Target, a response regulator from an Acidobacteriota bacterium (the chain shown may be one domain of it): MGLRPSGCLLGRRRGSSVMERPTVLLVEDNRLLRWCVSCALNSGGCSVLAPETVEEALRLMPGQKFNVLVTDCRLTDGHDGFEILARIREQYPQISSILISAESDPQLTMRAQQAGFNVIIEKPCPVAEIVGAVHALAGVTP
Starting binder, a nanobody of 113 residues: QVQLVESGGGLVQPGRSLRLSCAASGYAIGYLIMAWYRQAPGKQRELVASITSKGSANYADSVKGRFTISRDNGKNTVYLQMNSLKPEDTAVYYCNVMNNRYWGQGTQVTVSS

In silico complex, binder last:
């Protein structure tokens, strides 16, 4: 999947000139899945920070700049992706966001939309879909 | 660069319908939550309708039952069908990605007798 070439702008080749290496905060507590998604994002041209916990994510935020949040809907011990987005937007009000969910509940979709998530992806998903969504969101972020 | 171009606005009489289009270029919008906003003279821009990547829609109370947002990901386009238009719907209408500060020119809708 990867980067999307675009020919919509006259005479302009898409890719490296608008594709700065997006900086991604990946919040996923499953160790194997976190590793797989991180590898795919790195291979797809992203810089990825993938803390193991919400607390680690919050501790790292002040020293980092992030273009995109990718978060699991359900996280450890009462934390969820909505809480993560709310906390991160306090420091990064312009952050673009992707919610990855095992649930296909229409109420979850409505909630994610109201909370400000840009993309909702159902698990399991091809990692190429995640990479493509990250690059699409990085293209609309000023 | 990402571009969103609104079209389909115009001058119409109350009770009539218009269909707005938002064509995206420079990226595929099929994974994105897309929205229509409007800004009337002297007022702040407000959310009118939004639609998720899977087609789930949400509406402002003032337009619920009269407006329908839809998307055609194959054409990389989002639509707003506006029925039973009222003078209060007069505004410039904008299409955007949710939570994005980058705005296009919009399309003018004027409802006047």
């Amino acid at each position: 999947m990867g980067l999307r070439p675009s020919g919509c702008l006259l005479g302009r080749r898409r890719g490296s000139s608008v594709m700065e290496r997006p900086t991604v905060l990946l919040v996923e507590d499953n160790r194997l899945l976190r590793w797989c998604v991180s590898c795919a994002l790195n291979s797809g041209g992203c810089s990825v920070l993938a803390p193991e916990t919400v607390e680690e994510a919050l501790r790292l935020m002040p020293g980092q700049k992030f273009n995109v949040l990718v978060t699991d809907c359900r996280l450890t011990d009462g934390h969820d992706g909505f809480e993560i987005l709310a906390r991160i937007r306090e420091q990064y009000p312009q952050i673009s966001s992707i919610l990855i969910s095992a649930e296909s509940d229409p109420q979850l979709t409505m909630r994610a939309q109201q909370a400000g998530f840009n993309v909702i992806i159902e698990k399991p998903c091809p990692v190429a879909e995640i990479v493509g969504a990250v690059h699409a969101l990085a293209g609309v972020t000023p | 660069q990402v571009q969103l171009v609104e079209s389909g606005g115009g001058l119409v009489q109350p009770g009539r319908s218009l269909r707005l289009s938002c064509a995206a270029s420079g990226y595929a919008i099929g994974y994105l939550i897309m929205a229509w906003y409007r800004q009337a003279p002297g007022k702040q821009r407000e959310l009118v309708a939004s639609i998720t990547s899977k087609g789930s829609a949400n509406y402002a109370d003032s337009v619920k039952g009269r407006f329908t947002i839809s998307r055609d990901n194959g054409k990389n386009t989002v639509y707003l069908q506006m029925n039973s238009l009222k003078p209060e719907d007069t505004a410039v209408y904008y299409c955007n990605v949710m939570n994005n500060r980058y705005w296009g020119q919009g399309t003018q809708v004027t409802v006047s007798s």

Response regulators are bacterial signaling proteins, typically switched by phosphorylation. Nothing that follows has been measured in a laboratory; the structures and the binding outcomes alike are computed. Binder residues are numbered sequentially along the chain shown, not by an antibody scheme.

The site considered here is a shallow, mostly nonpolar surface with a few polar landmarks. Its helices contribute Pro106, Thr109, Met110, Ala112 and Gln113, then Ala128, Glu129, Gly132, Ala133, Ala136, Leu137, Gly139 and Val140. Between them lies a strand, Val119 to Glu122, and loops add Ser104, Gly116, Phe117, Asn118, Thr141 and Pro142. The small residues leave room for larger binder side chains to rest against them. Glu122 and Glu129 carry negative charge, and exposed backbone offers hydrogen bonds. For the starting nanobody, the modelling settles on no reliable placement, so its own contacts are unknown. It serves as the first baseline; a variant replaces the baseline only when it is predicted to bind better.

The first variant combines three edits: Tyr31Lys in CDR1, and Ser50Gly and Thr52Phe in CDR2. What the old residues touch cannot be said, since the baseline has no reliable pose. Together, the edits probably leave the binder gripping the target less tightly, so the baseline stands. The new pose is equally uncertain, and nothing separates the effect of the added charge, the lost serine side chain or the added aromatic ring.

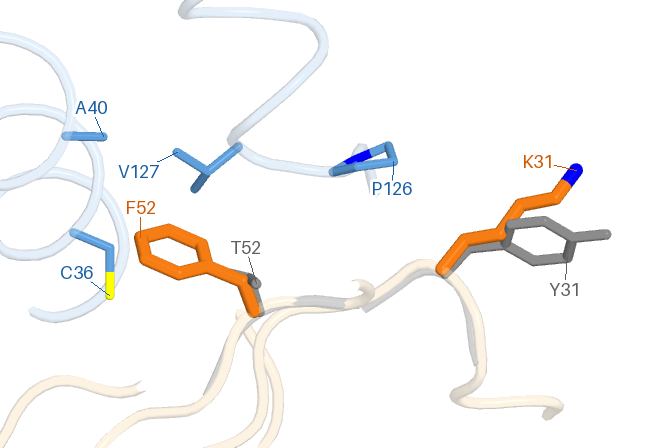
Tyr31Lys and Thr52Phe in close-up, with the old side chains gray, the new ones orange, and the target's Cys36, Ala40, Pro126 and Val127 blue. The close-ups each come from a single predicted structure, whose polar contacts are dashed; the text counts only contacts that most of the models share.

Tyr31Gly is tried alone on the same baseline. It removes a large aromatic side chain from CDR1 and leaves none in its place; the tyrosine's contacts are still unresolved. Incorporating Tyr31Gly is expected to reduce affinity, and the edit is dropped. No dependable contacts emerge for Gly31 either, but the loss of the whole side chain is a plausible cause.

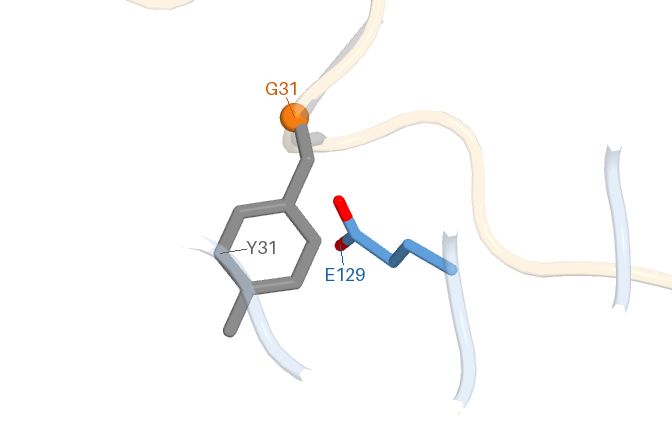
Close-up of Tyr31Gly beside the target's Glu129.

Arg101Lys, in CDR3, exchanges one long, positively charged side chain for another. The arginine has no dependable contact to report. The binding call, as predicted, is unchanged relative to the baseline, which is kept. The lysine's surroundings remain unresolved too, though the preserved charge may be why so little changes.

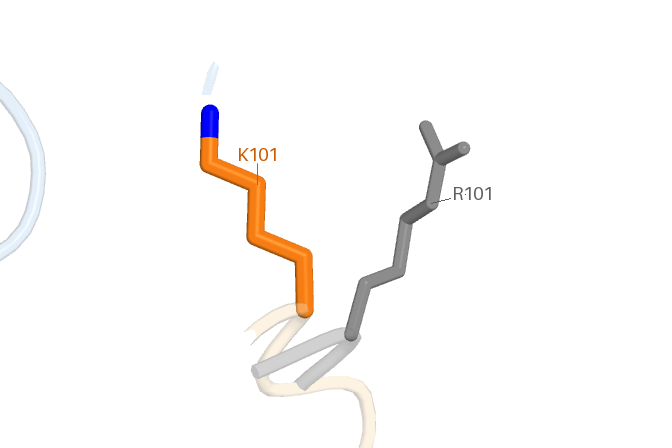
Close-up of Arg101Lys, with no target residue near enough to be drawn.

At position 31 again, Tyr31Leu replaces the aromatic ring with a smaller, purely nonpolar side chain. The baseline still gives no trustworthy contacts for the tyrosine. The variant is thought to leave this binder just as able to bind the target, and the baseline stays with Tyr31. The leucine's contacts are unresolved, but the contrast with glycine suggests that some nonpolar bulk is useful here and that the ring itself may not be essential.

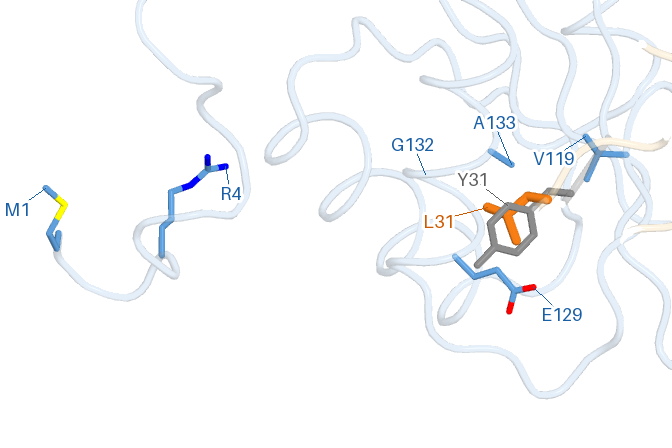
Close-up of Tyr31Leu with the target's Met1, Arg4, Val119, Glu129, Gly132 and Ala133.

Asn58Leu changes a polar CDR2 side chain to a nonpolar one. Where the asparagine sits against the target is not known. Set against the baseline, the Asn58Leu variant is predicted to bind tighter, and it becomes the new baseline. Leu58 now rests against Met110, a contact between two nonpolar side chains that plausibly accounts for some of the gain.

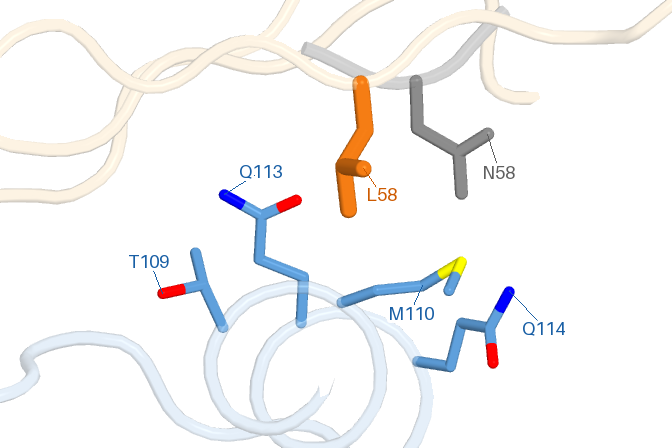
Close-up of Asn58Leu with the target's Thr109, Met110, Gln113 and Gln114.

With Leu58 in place, Ser50Glu puts a longer, negatively charged side chain in CDR2. The serine it replaces makes only marginal contact with Gln113. The edit probably leaves the binder holding the target much less tightly, and it is rejected. The variant's pose is unreliable, so no new contact can be described; a bulky acid may simply suit this place less well than a small, neutral serine.

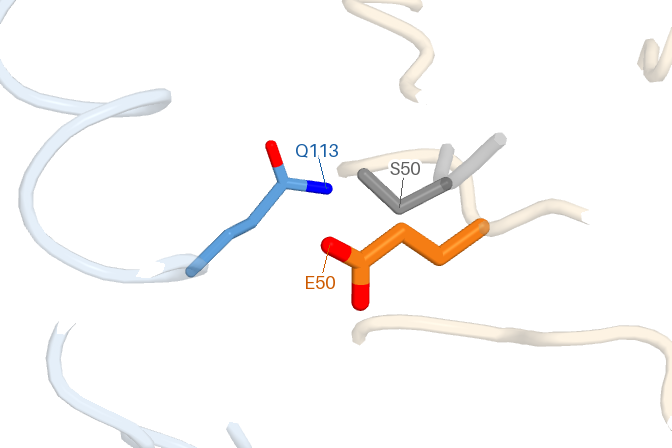
Close-up of Ser50Glu beside the target's Gln113.

Three edits arrive together in the next variant: Tyr31Phe, Ser56Asp and Leu58Met. In the baseline, Tyr31 lies against Glu129, Gly132 and Ala133, Leu58 lies against Met110, and Ser56 has no lasting contact with the target. Incorporating the three is predicted to reduce affinity, so the baseline keeps its original residues at all three positions. No trustworthy interface replaces the old one, and the loss cannot be assigned to the missing tyrosine hydroxyl, the new acid or the methionine.

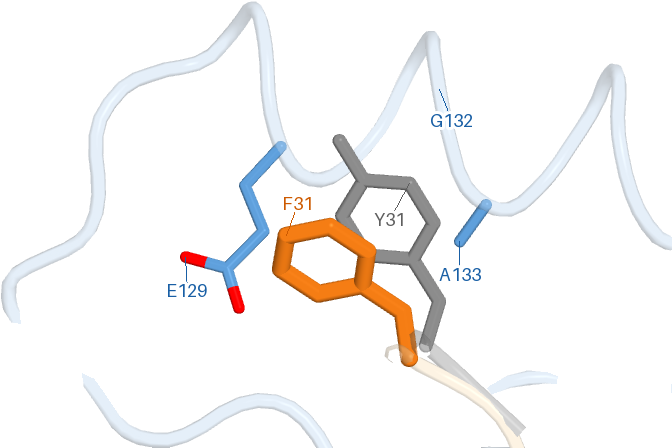
Close-up of Tyr31Phe with the target's Glu129, Gly132 and Ala133.

Ile33Pro reaches a central part of CDR1. Ile33 shares a backbone-to-backbone hydrogen bond with Asn118 and packs against Asn118, Val119 and Ile120. The call for this variant is a predicted affinity unchanged relative to the baseline, and Ile33 is retained. The binder shifts in the model: Pro33 touches Thr109 and Ile120, Tyr31 reaches Pro124, Tyr37 hydrogen-bonds to Gln113, and Thr52 meets Ser104. In exchange, Asn99 loses its hydrogen bond to the backbone of Gln113 and its packing on Gly116. The new contacts may offset the lost ones.

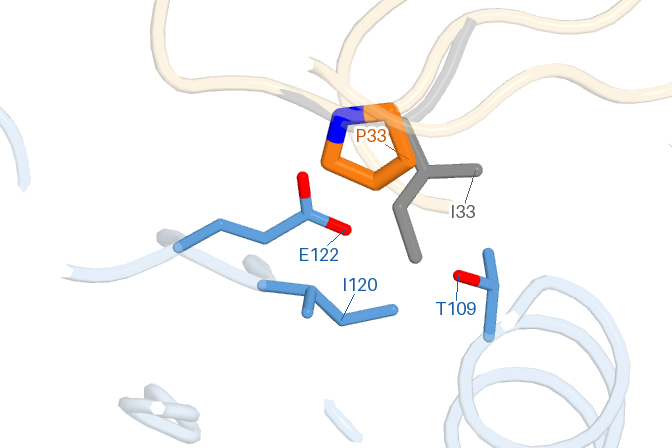
Close-up of Ile33Pro with the target's Thr109, Ile120 and Glu122.

Lys54Leu, in CDR2, removes a positive charge. In the baseline, Lys54 forms a salt bridge with the target's Glu122. The Lys54Leu variant is thought to leave this binder less able to bind the target, and Lys54 stays. The resulting pose is not dependable, but leucine cannot replace a charge attraction to Glu122, which is a likely reason for the loss.

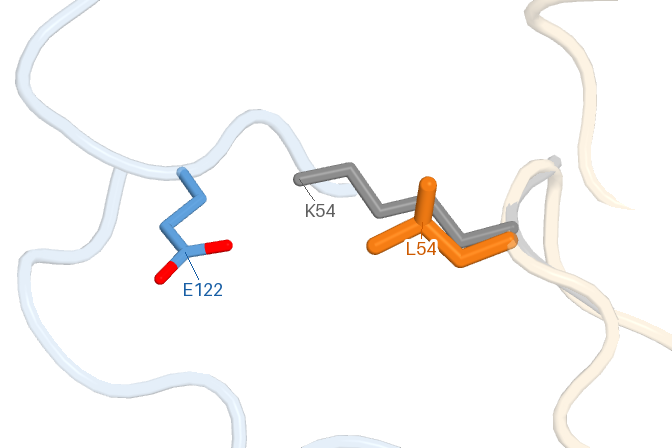
Close-up of Lys54Leu beside the target's Glu122.

Another CDR1 variant carries Tyr27Arg, Tyr31Arg and Leu32Ile. The baseline places Tyr27 on Ala136, Tyr31 on Glu129, Gly132 and Ala133, and Leu32 on Leu137. Compared with that baseline, the triple variant is predicted to bind weaker, and none of its edits is kept. Its contacts are unresolved. Two charged side chains now face a largely nonpolar patch, which may be unfavorable, but the test does not isolate any one edit.

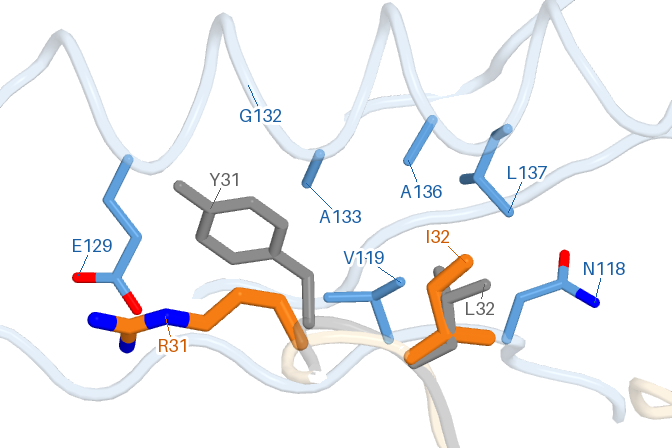
Close-up of Tyr31Arg and Leu32Ile with target residues including Glu129, Gly132, Ala133, Ala136 and Leu137.

Met98Val shortens a nonpolar side chain in CDR3. Met98 packs against Gln113, while its backbone hydrogen-bonds to Asn118. The edit probably leaves the binder holding the target much more tightly, and Val98 enters the baseline. The backbone hydrogen bond survives, and the valine packs on Gly116. As the pose shifts, Thr52 gains contact with Gln113, but Asn99 loses its packing on Gly116 and its hydrogen bonds to the backbone of Gln113 and Phe117. This balance of contacts does not explain so large a predicted gain.

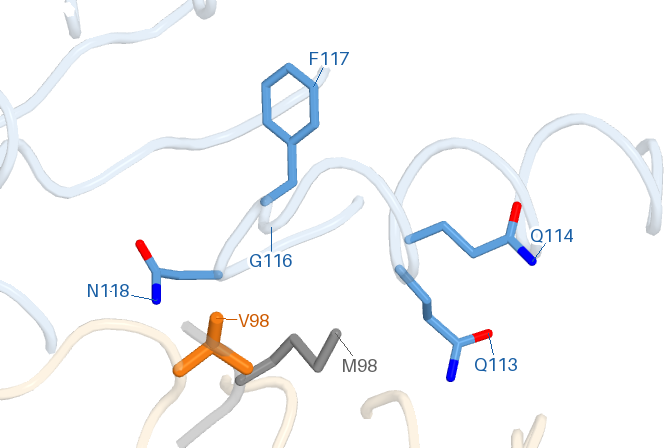
Close-up of Met98Val with the target's Gln113, Gln114, Gly116, Phe117 and Asn118.

Ser50Ala, Asn99Leu and Arg101Val are then combined on the Val98 baseline. Ser50 hydrogen-bonds to Gln113, whereas Asn99 only grazes Arg89 and Arg101 only grazes Gln94. Incorporating these edits is expected to reduce affinity greatly, and all three are discarded. No reliable new contacts are available. Alanine cannot supply the serine side chain's hydrogen bond, which may contribute, but the other two edits also remove polar groups and the share of each is unknown.

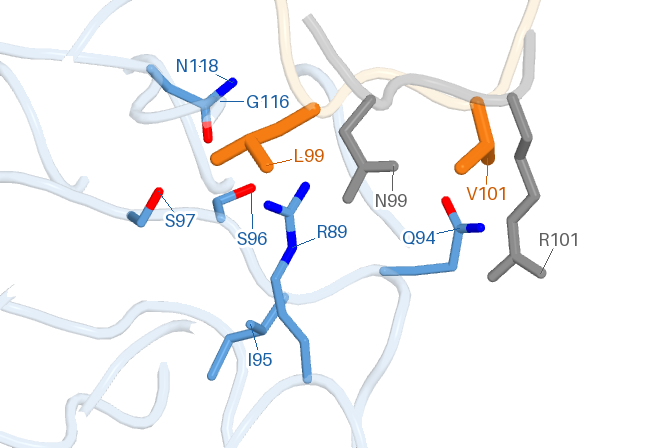
Close-up of Asn99Leu and Arg101Val with target residues including Arg89, Gln94, Gly116 and Asn118.

Tyr27Asn replaces a large aromatic side chain in CDR1 with a small polar one. Tyr27 packs on Ala136 and Val140 in the baseline. For this edit, the predicted binding call is improved relative to the baseline, and Asn27 is carried forward. The asparagine makes only slight contact with His135 and Ala136, while Tyr102 newly packs against Thr141. The contacts lost at position 27 make the improvement hard to explain.

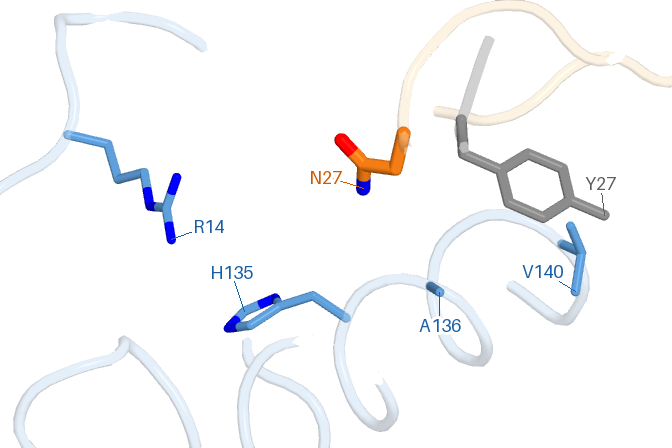
Close-up of Tyr27Asn with the target's Arg14, His135, Ala136 and Val140.

Lys54His returns to the residue that pairs with Glu122. The baseline still has the Lys54 salt bridge. The Lys54His variant is thought to leave this binder far less able to bind the target, so the baseline keeps Lys54. His54 finds no lasting contact, and Tyr102 loses its packing on Thr141. Histidine is often neutral near physiological pH, so weaker charge attraction to Glu122 is a plausible cause.

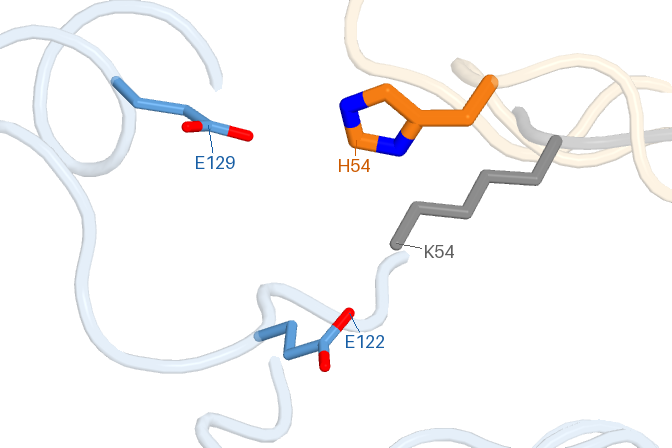
Close-up of Lys54His with the target's Glu122 and Glu129.

Lys54His also appears together with Ser56Arg and Asn100Ser. In the baseline, Lys54 pairs with Glu122, the backbone of Ser56 hydrogen-bonds to Gln113, and the side chain of Asn100 hydrogen-bonds to the backbone of Val140 and packs on Thr141. Against the baseline, this triple variant is predicted to bind tighter, and all three edits are adopted. His54 now packs on Glu122, hydrogen-bonds to its backbone, and hydrogen-bonds to Glu129. Arg56 forms a salt bridge with Glu122 and a hydrogen bond to Ser104. Ser100 makes only slight contact with Asn118. Elsewhere, Asn27 reaches Gly139, Tyr31 reaches Ala136 and Ile33 packs on Val119, while Val2 loses Gly139, and Thr52 and Leu58 lose Gln113. Arg56 may restore the positive charge that Lys54 gave up, but Ser100 changes at the same time, so its part remains open.

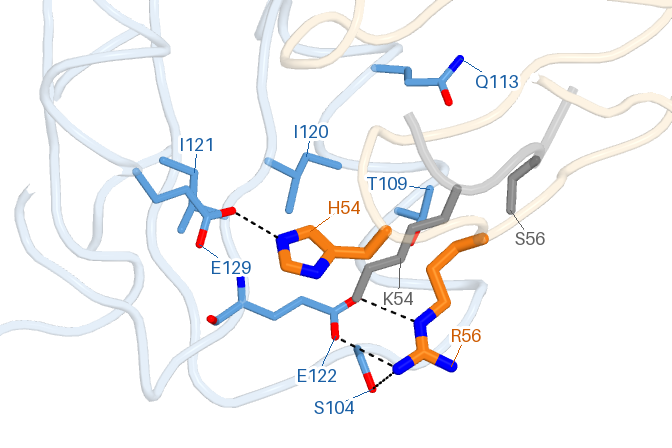
Close-up of Lys54His and Ser56Arg with target residues including Ser104, Gln113, Glu122 and Glu129.

This variant is the best design overall, and it is predicted to bind far better than the starting nanobody. It carries Tyr27Asn, Lys54His, Ser56Arg, Asn58Leu, Met98Val and Asn100Ser.

Final binder: QVQLVESGGGLVQPGRSLRLSCAASGNAIGYLIMAWYRQAPGKQRELVASITSHGRALYADSVKGRFTISRDNGKNTVYLQMNSLKPEDTAVYYCNVVNSRYWGQGTQVTVSS

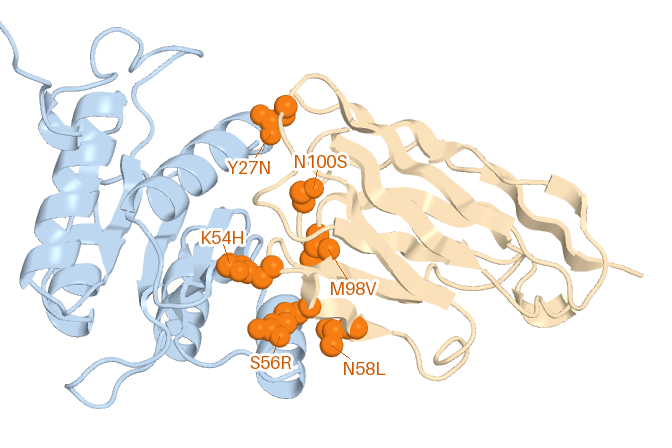
The whole final complex, with the target pale blue, the binder pale orange, and the side chains that differ from the start shown as orange spheres.

What this target wants, as far as the predictions go, is a binder that joins nonpolar packing to well-placed polar contacts. In CDR1, Tyr31 covers Glu129, Gly132, Ala133 and Ala136, and Leu32 meets Leu137. Position 31 favors a side chain with nonpolar bulk: leucine matches tyrosine in an early test, glycine alone is worse, and lysine and arginine appear only in losing combinations. Phenylalanine also loses, but in company, so the value of the tyrosine hydroxyl stays unsettled. Ile33 packs along the strand and pairs its backbone with Asn118, yet proline is predicted to be tolerated there. At position 27, small, polar asparagine is favored over tyrosine, for reasons the contacts leave unclear.

In CDR2, position 58 favors leucine, which lies against Pro106, Thr109 and Met110. Position 50 favors serine, whose side chain hydrogen-bonds to Gln113; glutamate is the clear case to avoid, while glycine and alanine fail only alongside other edits. Near Glu122, the predictions favor positive charge. Lys54 can supply it, and replacing that lysine alone with leucine or histidine is predicted to cost affinity. Histidine does well only when Arg56 and Ser100 accompany it, so it is best treated as part of that set. An acid at position 56 is a doubtful choice, though aspartate was never tested alone.

In CDR3, position 98 favors valine over methionine, with its backbone hydrogen bond to Asn118 preserved. Asn99 is worth keeping: in the final model its side chain hydrogen-bonds to the backbone of Gln113, Gly116 and Phe117. Arg101, which packs on Pro142, can apparently give way to lysine, whereas valine there appears only in a losing combination. The broader lesson is to match nonpolar side chains to the helices, keep positive charge near Glu122, and judge coupled positions together.